# Reading a minibinder interface on a Myxococcia DUF1795 protein

An arginine projects from a helix at the rim of this site, beside a largely hydrophobic surface formed by helices and strands. The target is a DUF1795 domain-containing protein from Myxococcia, possibly just one domain of it, and the binder is a 92-residue miniprotein. All structures and outcomes here are model predictions, and none has been checked experimentally.

Target: MSSADVETQSFHGVQFAPPTEFELVETMLSFRAPVKDELRDPRLMHRQMNVQPNVILHRKHAKPDTPLEDIVGIALAEFIRTMVQLENVKKREFTFADGVDGFLISFDYPATKDKVLRQYHAFRLDEGILTSLALTADAIRVADSDDIENMYLQSLASLVTE

Starting binder: SEEEKEELEEEIKEELEELMINLLNQFLVHHVFNKLDDDDDDDDDEVVDIDVKFPFGGQSFEFKLTIKIKNFSKSIFDQFEEIKEEILEALD

Backbone model:
């Protein structure tokens, strides 16, 4: 068990010291591709999508004594319960760039009549702390280009904790 | 003019759709992540209200989305047309 982690903390150029005895419970960060007109490099494939791709990072203490695989199973069941018309549902082992093994869930869903989205959920568990990345993008564009999918998967795998 | 109204409706539709997709994604991720260590019993009839702001045309419109947790993507999608019509009326 690590010591208390609530002294000064840094997030994206911000530092903050919580009051004494306050504990970090959850972290959420959200990243989004710029609007189409601000991306002028034709090699940036994501600007050709019908929806603005985004990534959400969540991090919190996991339920004690629960293996990651069980946590991921709960997540998958909840995705199925809350989402209509999930397709291409996959769960597989996923290795992060620092060698840690985790899991990847992916699926497609119709967000509107005209737009089908793909989400990738990468999970890792480190000393009782669960970290997940959720990447959402245009399912058709990702399906049509191995380069786009590989770029996204490399980004998810780049996650390093501590 | 009538043509200007049609172009405005399409623009509102596209921007509102993008907002609703982003809300769906954020809510889904947050809801599922919180569920992973949940001590509460699930209720298929569980409903959550979310206040939403939609900036458009130099104005900011506010709506309340009522999200049924079971099949909540459908709950958001079904509300989309009603919200679009309310925005168009407010811009008249």
């Amino acid at each position: 068990m690590s010591s208390a982690d609530v002294e000064t903390q840094s997030f994206h150029g911000v530092q903050f010291a919580p009051p004494t005895e306050f504990e970090l419970v959850e972290t959420m960060l959200s990243f989004r591709a710029p609007v189409k007109d601000e991306l002028r490099d034709p090699r940036l494939m994501h600007r050709q999508m019908n929806v603005q791709p985004n990534v959400i990072l969540h991090r919190k203490h996991a339920k004690p004594d629960t293996p990651l695989e069980d946590i991921v199973g709960i997540a998958l069941a909840e995705f199925i319960r809350t989402m209509v018309q999930l397709e291409n549902v996959k769960k597989r082992e996923f290795t992060f760039a620092d060698g840690v093994d985790g899991f990847l869930i992916s699926f497609d869903y119709p967000a509107t009549k005209d737009k089908v989205l793909r989400q990738y959920h990468a999970f890792r568990l480190d000393e009782g702390i669960l970290t997940s990345l959720a990447l959402t993008a245009d399912a058709i564009r990702v399906a049509d280009s191995d380069d786009i999918e590989n770029m996204y998967l490399q980004s998810l795998a780049s996650l390093v904790t501590e | 003019s009538e043509e200007e109204k049609e172009e405005l409706e399409e623009e509102i539709k596209e921007e509102l759709e993008e907002l609703m997709i982003n809300l769906l994604n954020q809510f889904l991720v947050h809801h599922v992540f919180n569920k992973l260590d949940d001590d509460d019993d699930d209720d298929d009839d569980e409903v959550v209200d979310i206040d939403v702001k939609f900036p458009f045309g130099g104005q900011s419109f506010e709506f309340k989305l009522t999200i049924k947790i079971k099949n909540f993507s459908k709950s958001i999608f079904d509300q989309f047309e009603e919200i679009k019509e309310e925005i168009l009326e407010a811009l008249d």

The binder's first helix lies across the site, an acidic loop passes that arginine (target Arg81), and its second helix meets target Thr82 to Val84. Every replacement is in the binder, and each trial is compared with the parent, the best design so far.

## Trial 1: Glu18 to Gln, Leu36 to Ala

Predicted binding stays flat, so the parent is kept. On the first helix, Gln18 gains a hydrogen bond to the backbone of target Gln52. Ala36 still touches target Ile71 and Ala75 but loses Ile74, so a gain and a loss may cancel.

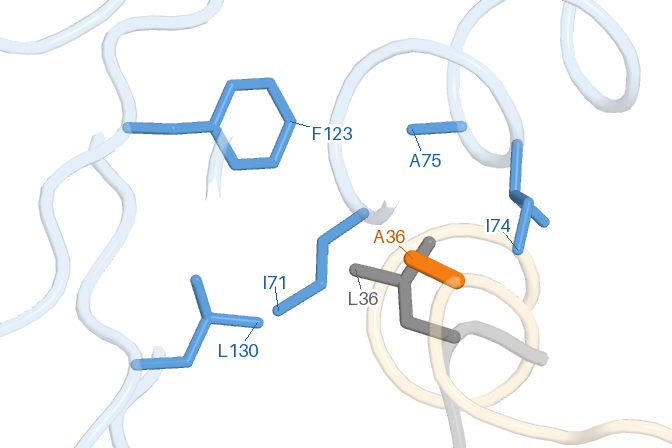
Leu36 to Ala near target Ile71, Ile74 and Ala75, with the old side chain gray, the new one orange and target residues blue. Throughout, dashed lines are the polar contacts of just the one model drawn; the text follows the consensus of the predictions, so the two can differ.

## Trial 2: Glu18 to Phe

This replacement appears to leave modeled binding unaffected and is set aside. The ring rests against target Gln52, which the glutamate only grazes, but that polar neighbor probably offers little hydrophobic reward.

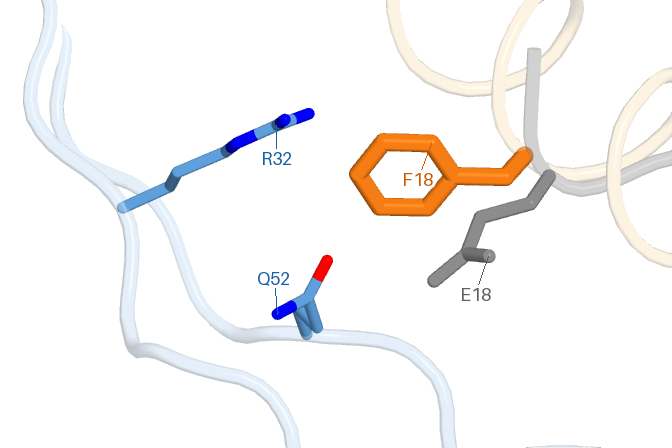
Glu18 to Phe near target Arg32 and Gln52.

## Trial 3: Gln26 to Glu, Ile69 to Leu

This binder matches the parent in predicted binding and is not kept. Position 26 trades packing on target Ile56 for a salt bridge to Arg32, apparently an even exchange. Loop position 69 hardly reaches the target with either side chain.

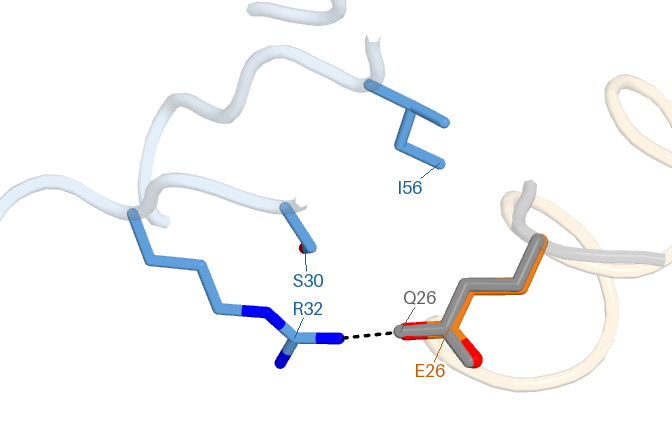
Gln26 to Glu near target Arg32 and Ile56.

## Trial 4: Glu17 to Lys, Glu18 to Gln

With these replacements, the binder is expected to bind less tightly, and they are dropped. No reliable complex emerges. Gln18 is tolerated in trial 1, so suspicion falls on Lys17, which puts a positive charge where the parent forms a salt bridge with target Lys115.

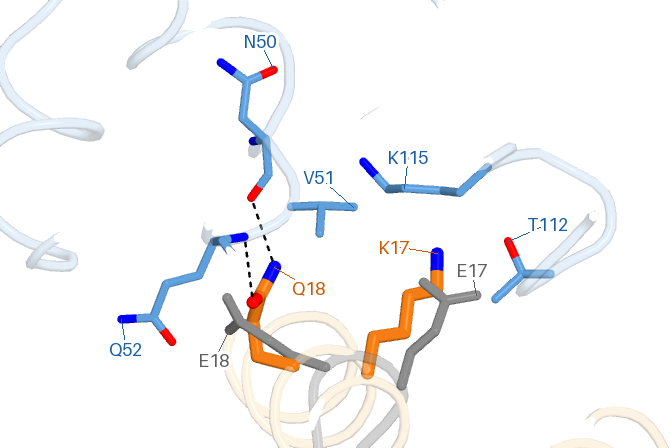
Glu17 to Lys and Glu18 to Gln near target Gln52, Thr112 and Lys115.

## Trial 5: Glu18 to Phe, Met20 to Gln, Asp37 to Phe, Lys74 to Phe

The model rates this binder as likely tighter, and it becomes the parent. Gln20 adds a hydrogen bond to the backbone of target Ala111. Phe37, ending the first helix, swaps a salt bridge with target Lys60 for packing on Lys60, His61, Ala62 and Leu130. On the second helix, Phe74 settles onto target Val84.

Extra buried surface plausibly helps, although the credit cannot be divided. Phe18, neutral alone, only brushes target Asn50.

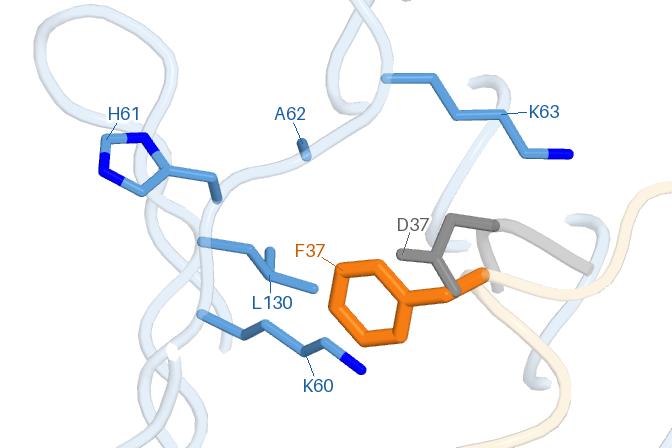
Asp37 to Phe near target Lys60, His61, Ala62 and Leu130.

## Trial 6: Leu28 to Met, Leu65 to Ile, Ile69 to Gly, Ala90 to Leu

Predicted binding deteriorates sharply, with no dependable placement on the target, and the parent stays. Leu28 normally nestles among target Phe79, Met83, Phe107 and Tyr109, which a flexible methionine may fit poorly. The other positions make little or no contact but could affect the binder's fold.

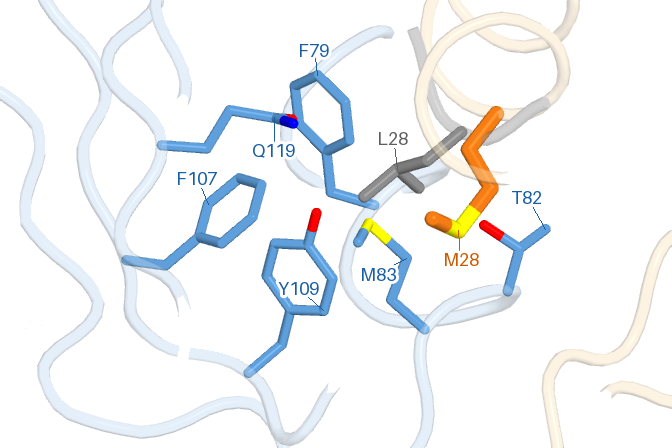
Leu28 to Met near target Phe79, Met83, Phe107 and Tyr109.

## Trial 7: Glu17 to Gln, Gln20 to Glu, Leu36 to Phe, Phe72 to Ser

Computed binding drops steeply, and the set is discarded. The binder's position is uncertain, so only the parent offers clues. Gln17 removes the charge paired with target Lys115, Glu20 cannot normally donate a hydrogen bond to Ala111, and Phe36 may crowd Ile71 and Ala75. Ser72 also removes a ring that rests on target Thr82.

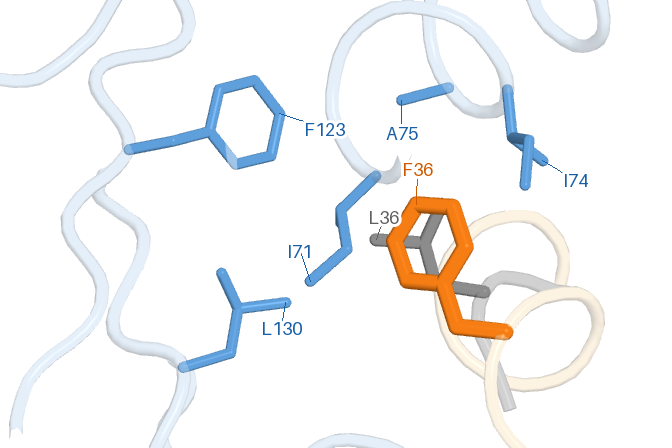
Leu36 to Phe near target Ile71, Ile74 and Ala75.

## Trial 8: Leu28 to Val, Val32 to Phe

This pair appears to impair modeled binding severely and is not kept. The shorter Val28 retains target Met83 but loses Phe79, Phe107 and Tyr109. Phe32 leaves target Ala75 and reaches Thr82 and Met83. Bulk added one helical turn away apparently cannot make up for an underfilled pocket, and may itself be disruptive.

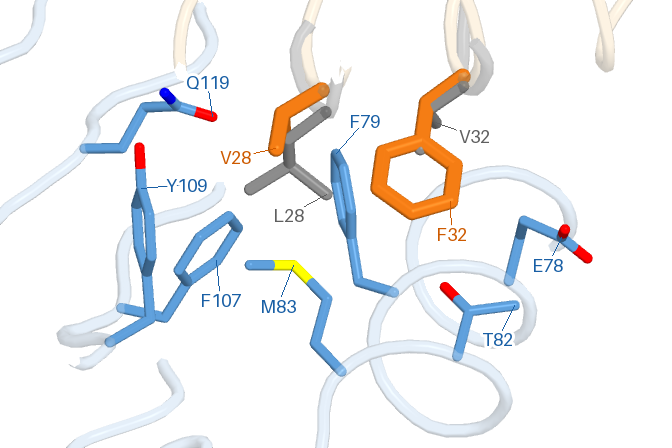
Leu28 to Val and Val32 to Phe near target Phe79, Met83, Phe107 and Tyr109.

## Trial 9: Ser73 to Asn, Glu81 to Asp

This binder outperforms the parent in predicted binding and replaces it. Where serine only packs on target Met83, Asn73 also touches Val84 and hydrogen-bonds to the backbones of Val84 and Pro110. Asp81 forms a salt bridge with target Lys113, where glutamate has no stable contact. Either could help anchor the second helix.

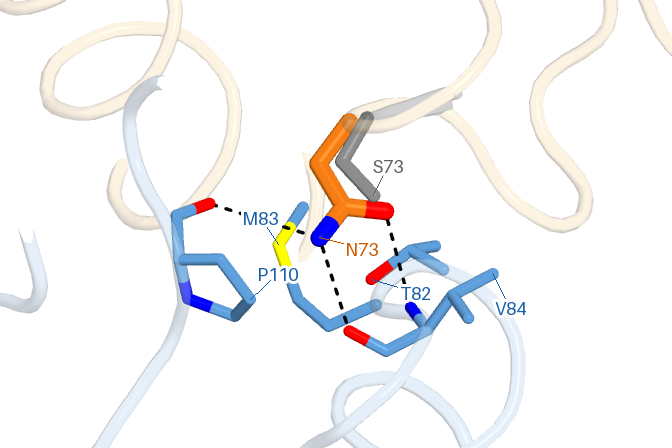
Ser73 to Asn near target Met83, Val84 and Pro110.

## Trial 10: Gln26 to Asp, Leu28 to Gln, Phe33 to Leu, Phe74 to Gln

The binder is expected to bind far less tightly, so the parent stands. Polar Gln28 keeps only target Met83. Leu33 keeps target His58 but loses Arg59, Lys60, Leu130 and Ser132. Gln74 slips off target Val84 and Gln85, while position 26 remains marginal. The combined loss of hydrophobic packing is the likely cause.

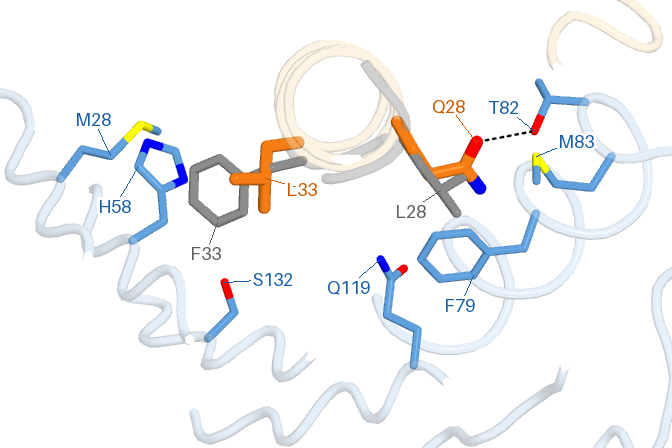
Leu28 to Gln and Phe33 to Leu near target His58, Phe79, Met83 and Ser132.

## Trial 11: Leu24 to Arg, His30 to Tyr, Phe37 to Trp, Ile69 to Phe

Binding is predicted to be much looser, with no trustworthy arrangement, and nothing carries forward. Arg24 brings charge to a spot enclosed by target Met83, Tyr109 and Ala111. Tyr30 replaces a hydrogen-bonding partner of target His58, and positions 37 and 69 both grow. No single culprit can be identified.

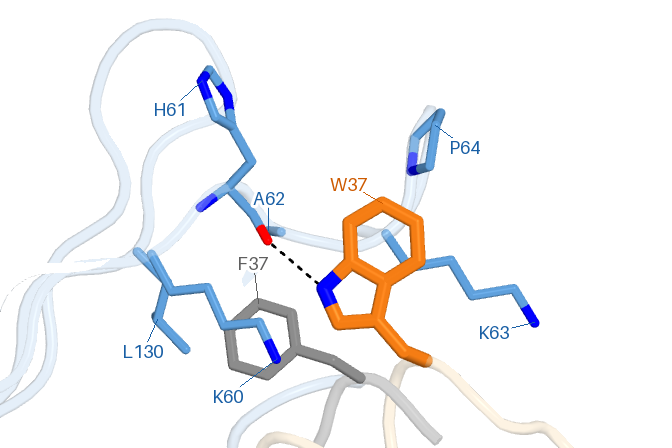
Phe37 to Trp near target Lys60, His61, Ala62 and Leu130.

## Trial 12: Asp42 to Pro

Binding probably improves, according to the model, and this becomes the parent. The loop aspartate has no steady contact, whereas proline packs against target Arg81. Binder Asp43 gains a backbone hydrogen bond to that arginine, and Asp44 a salt bridge. Proline restricts the backbone, which may hold the loop in a suitable shape.

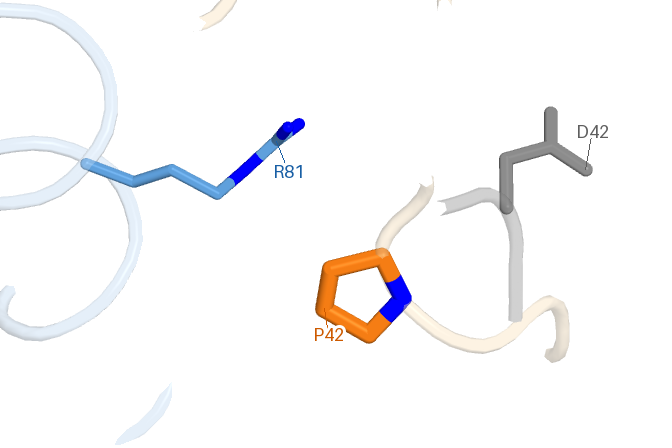
Asp42 to Pro beside target Arg81.

## Trial 13: Val29 to Thr

Computed binding is level, and Val29 stays. Threonine has nearly the same branched shape and keeps the packing on target Ile56 and Ala134, suggesting that a small hydroxyl is acceptable here.

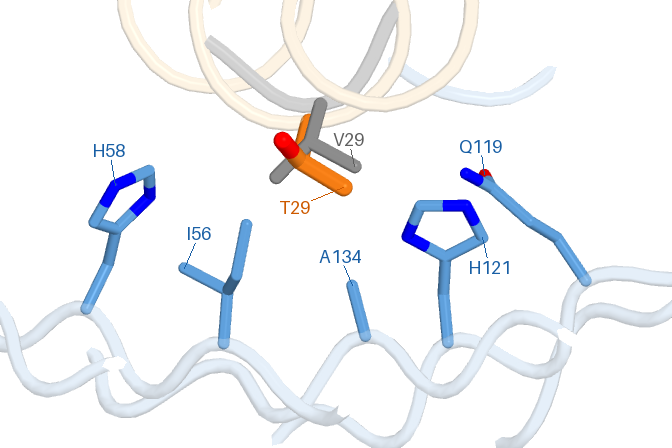
Val29 to Thr near target Ile56, His58 and Ala134.

## Trial 14: Glu14 to Lys, Phe37 to Asn, Phe74 to Met, Phe77 to Lys

These replacements appear to weaken modeled binding and are dropped. Lys14 loses contact with target Arg47, possibly through repulsion. Asn37 hydrogen-bonds to the backbones of target His61 and Lys63 but leaves Lys60. Met74 loses target Gln85, and Lys77 abandons Pro110, Ala111 and Thr112, retaining only Lys113. The new hydrogen bonds apparently do not cover these losses.

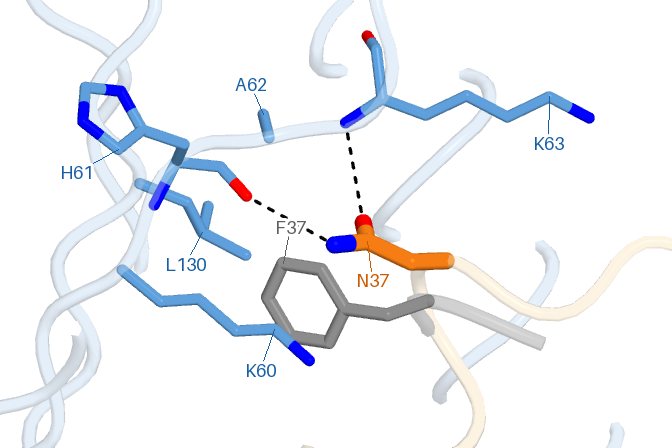
Phe37 to Asn near target Lys60, His61, Ala62 and Lys63.

## Trial 15: Asn22 to Asp, Phe77 to Ile

This binder equals the parent in predicted binding and is not adopted. Asp22 gains a salt bridge to target Arg32, again without a net benefit. Ile77 loses target Lys113 but still covers Pro110, Ala111 and Thr112, so an aliphatic side chain may suffice.

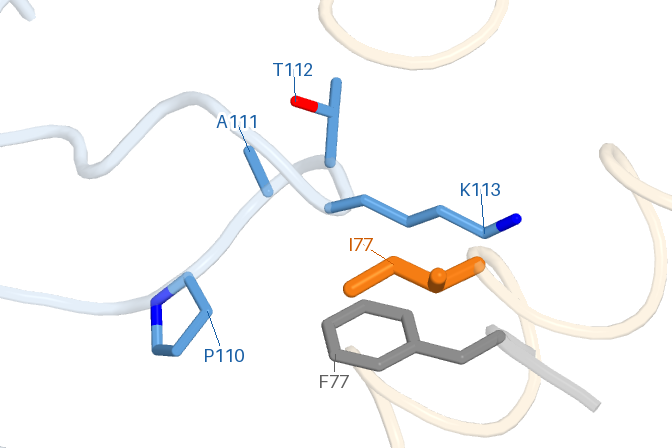
Phe77 to Ile near target Pro110, Ala111, Thr112 and Lys113.

## Trial 16: Glu10 to Ser

With serine here, the binder is expected to bind just as tightly, and the parent is retained. Neither side chain, early in the first helix, touches the target consistently.

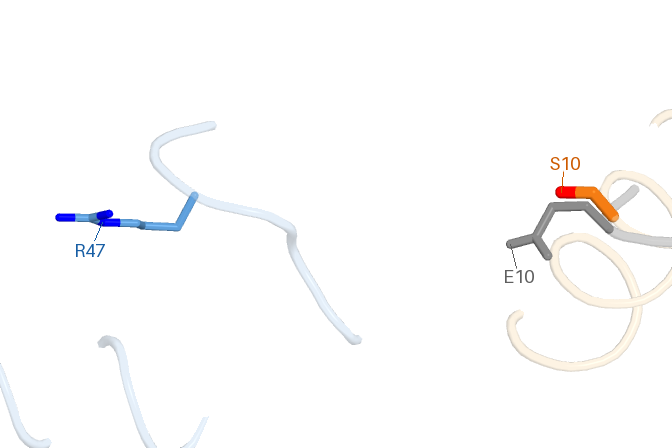
Glu10 to Ser with target Arg47.

## Trial 17: Val29 to Glu, Asp43 to Leu

The prediction is looser binding, so both are discarded. Glu29 hydrogen-bonds to target His58, but binder His30 loses its own bond there, and a charge now sits against target Ile56 and Ala134. Leu43 keeps the backbone bond to target Arg81, while the salt bridge from binder Asp44 disappears. Either replacement could be responsible.

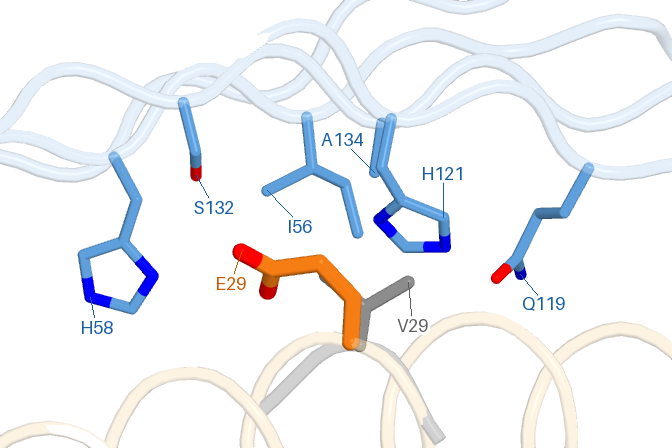
Val29 to Glu near target Ile56, His58 and Ala134.

## Trial 18: Phe72 to Tyr, Phe74 to Trp

Predicted binding persists essentially unchanged, and the parent stays. Tyr72 preserves the backbone hydrogen bond with target Thr82 and adds packing there. Trp74 holds target Val84 but loses Gln85, so the larger rings bring no evident advantage.

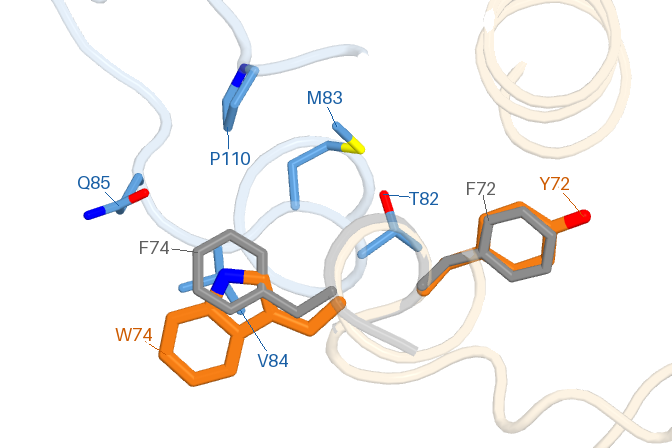
Phe72 to Tyr and Phe74 to Trp near target Thr82, Val84 and Gln85.

## The resulting design

The best design comes from trial 12. It carries Glu18 to Phe, Met20 to Gln, Asp37 to Phe, Asp42 to Pro, Ser73 to Asn, Lys74 to Phe and Glu81 to Asp. Its interface is modeled confidently, and its predicted binding is far better than the starting binder's.

Final binder: SEEEKEELEEEIKEELEFLQINLLNQFLVHHVFNKLFDDDDPDDDEVVDIDVKFPFGGQSFEFKLTIKIKNFNFSIFDQFDEIKEEILEALD

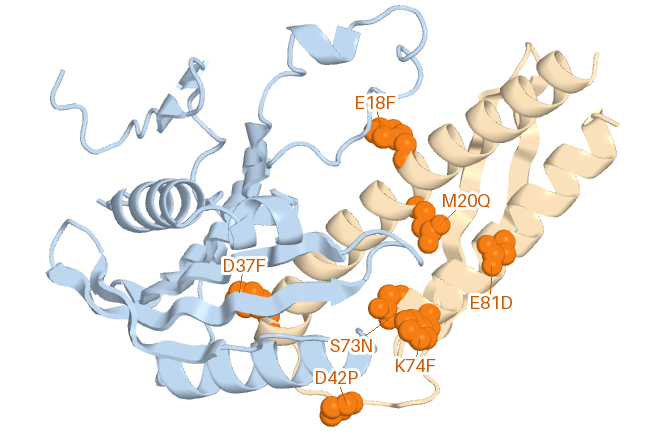
The final complex, with the target pale blue, the binder pale orange and side chains that differ from the start as orange spheres.

## What the target wants

The predictions favor a hydrophobic face on the binder's first helix: Leu24 and Leu28 against target Met83 and Tyr109, compact side chains at 29 and 32, and Phe33 and Phe37 around target Lys60. On the second helix, they favor an aromatic at 74 over target Val84 and a hydrophobe at 77 over Pro110 to Thr112.

Around that core, the favored design pairs Glu17 with target Lys115 and Asp81 with target Lys113, while Gln20 and Asn73 hydrogen-bond to the target backbone. Pro42, the only individually demonstrated gain in the model, sits with its acidic neighbors against target Arg81.

The predictions argue against replacing Leu28, shrinking Phe33, burying charge at 24 or 29, and placing lysines near the target's basic residues, although these warnings come from combined replacements. Binder positions 10 and 18, and salt bridges to target Arg32, appear to offer little.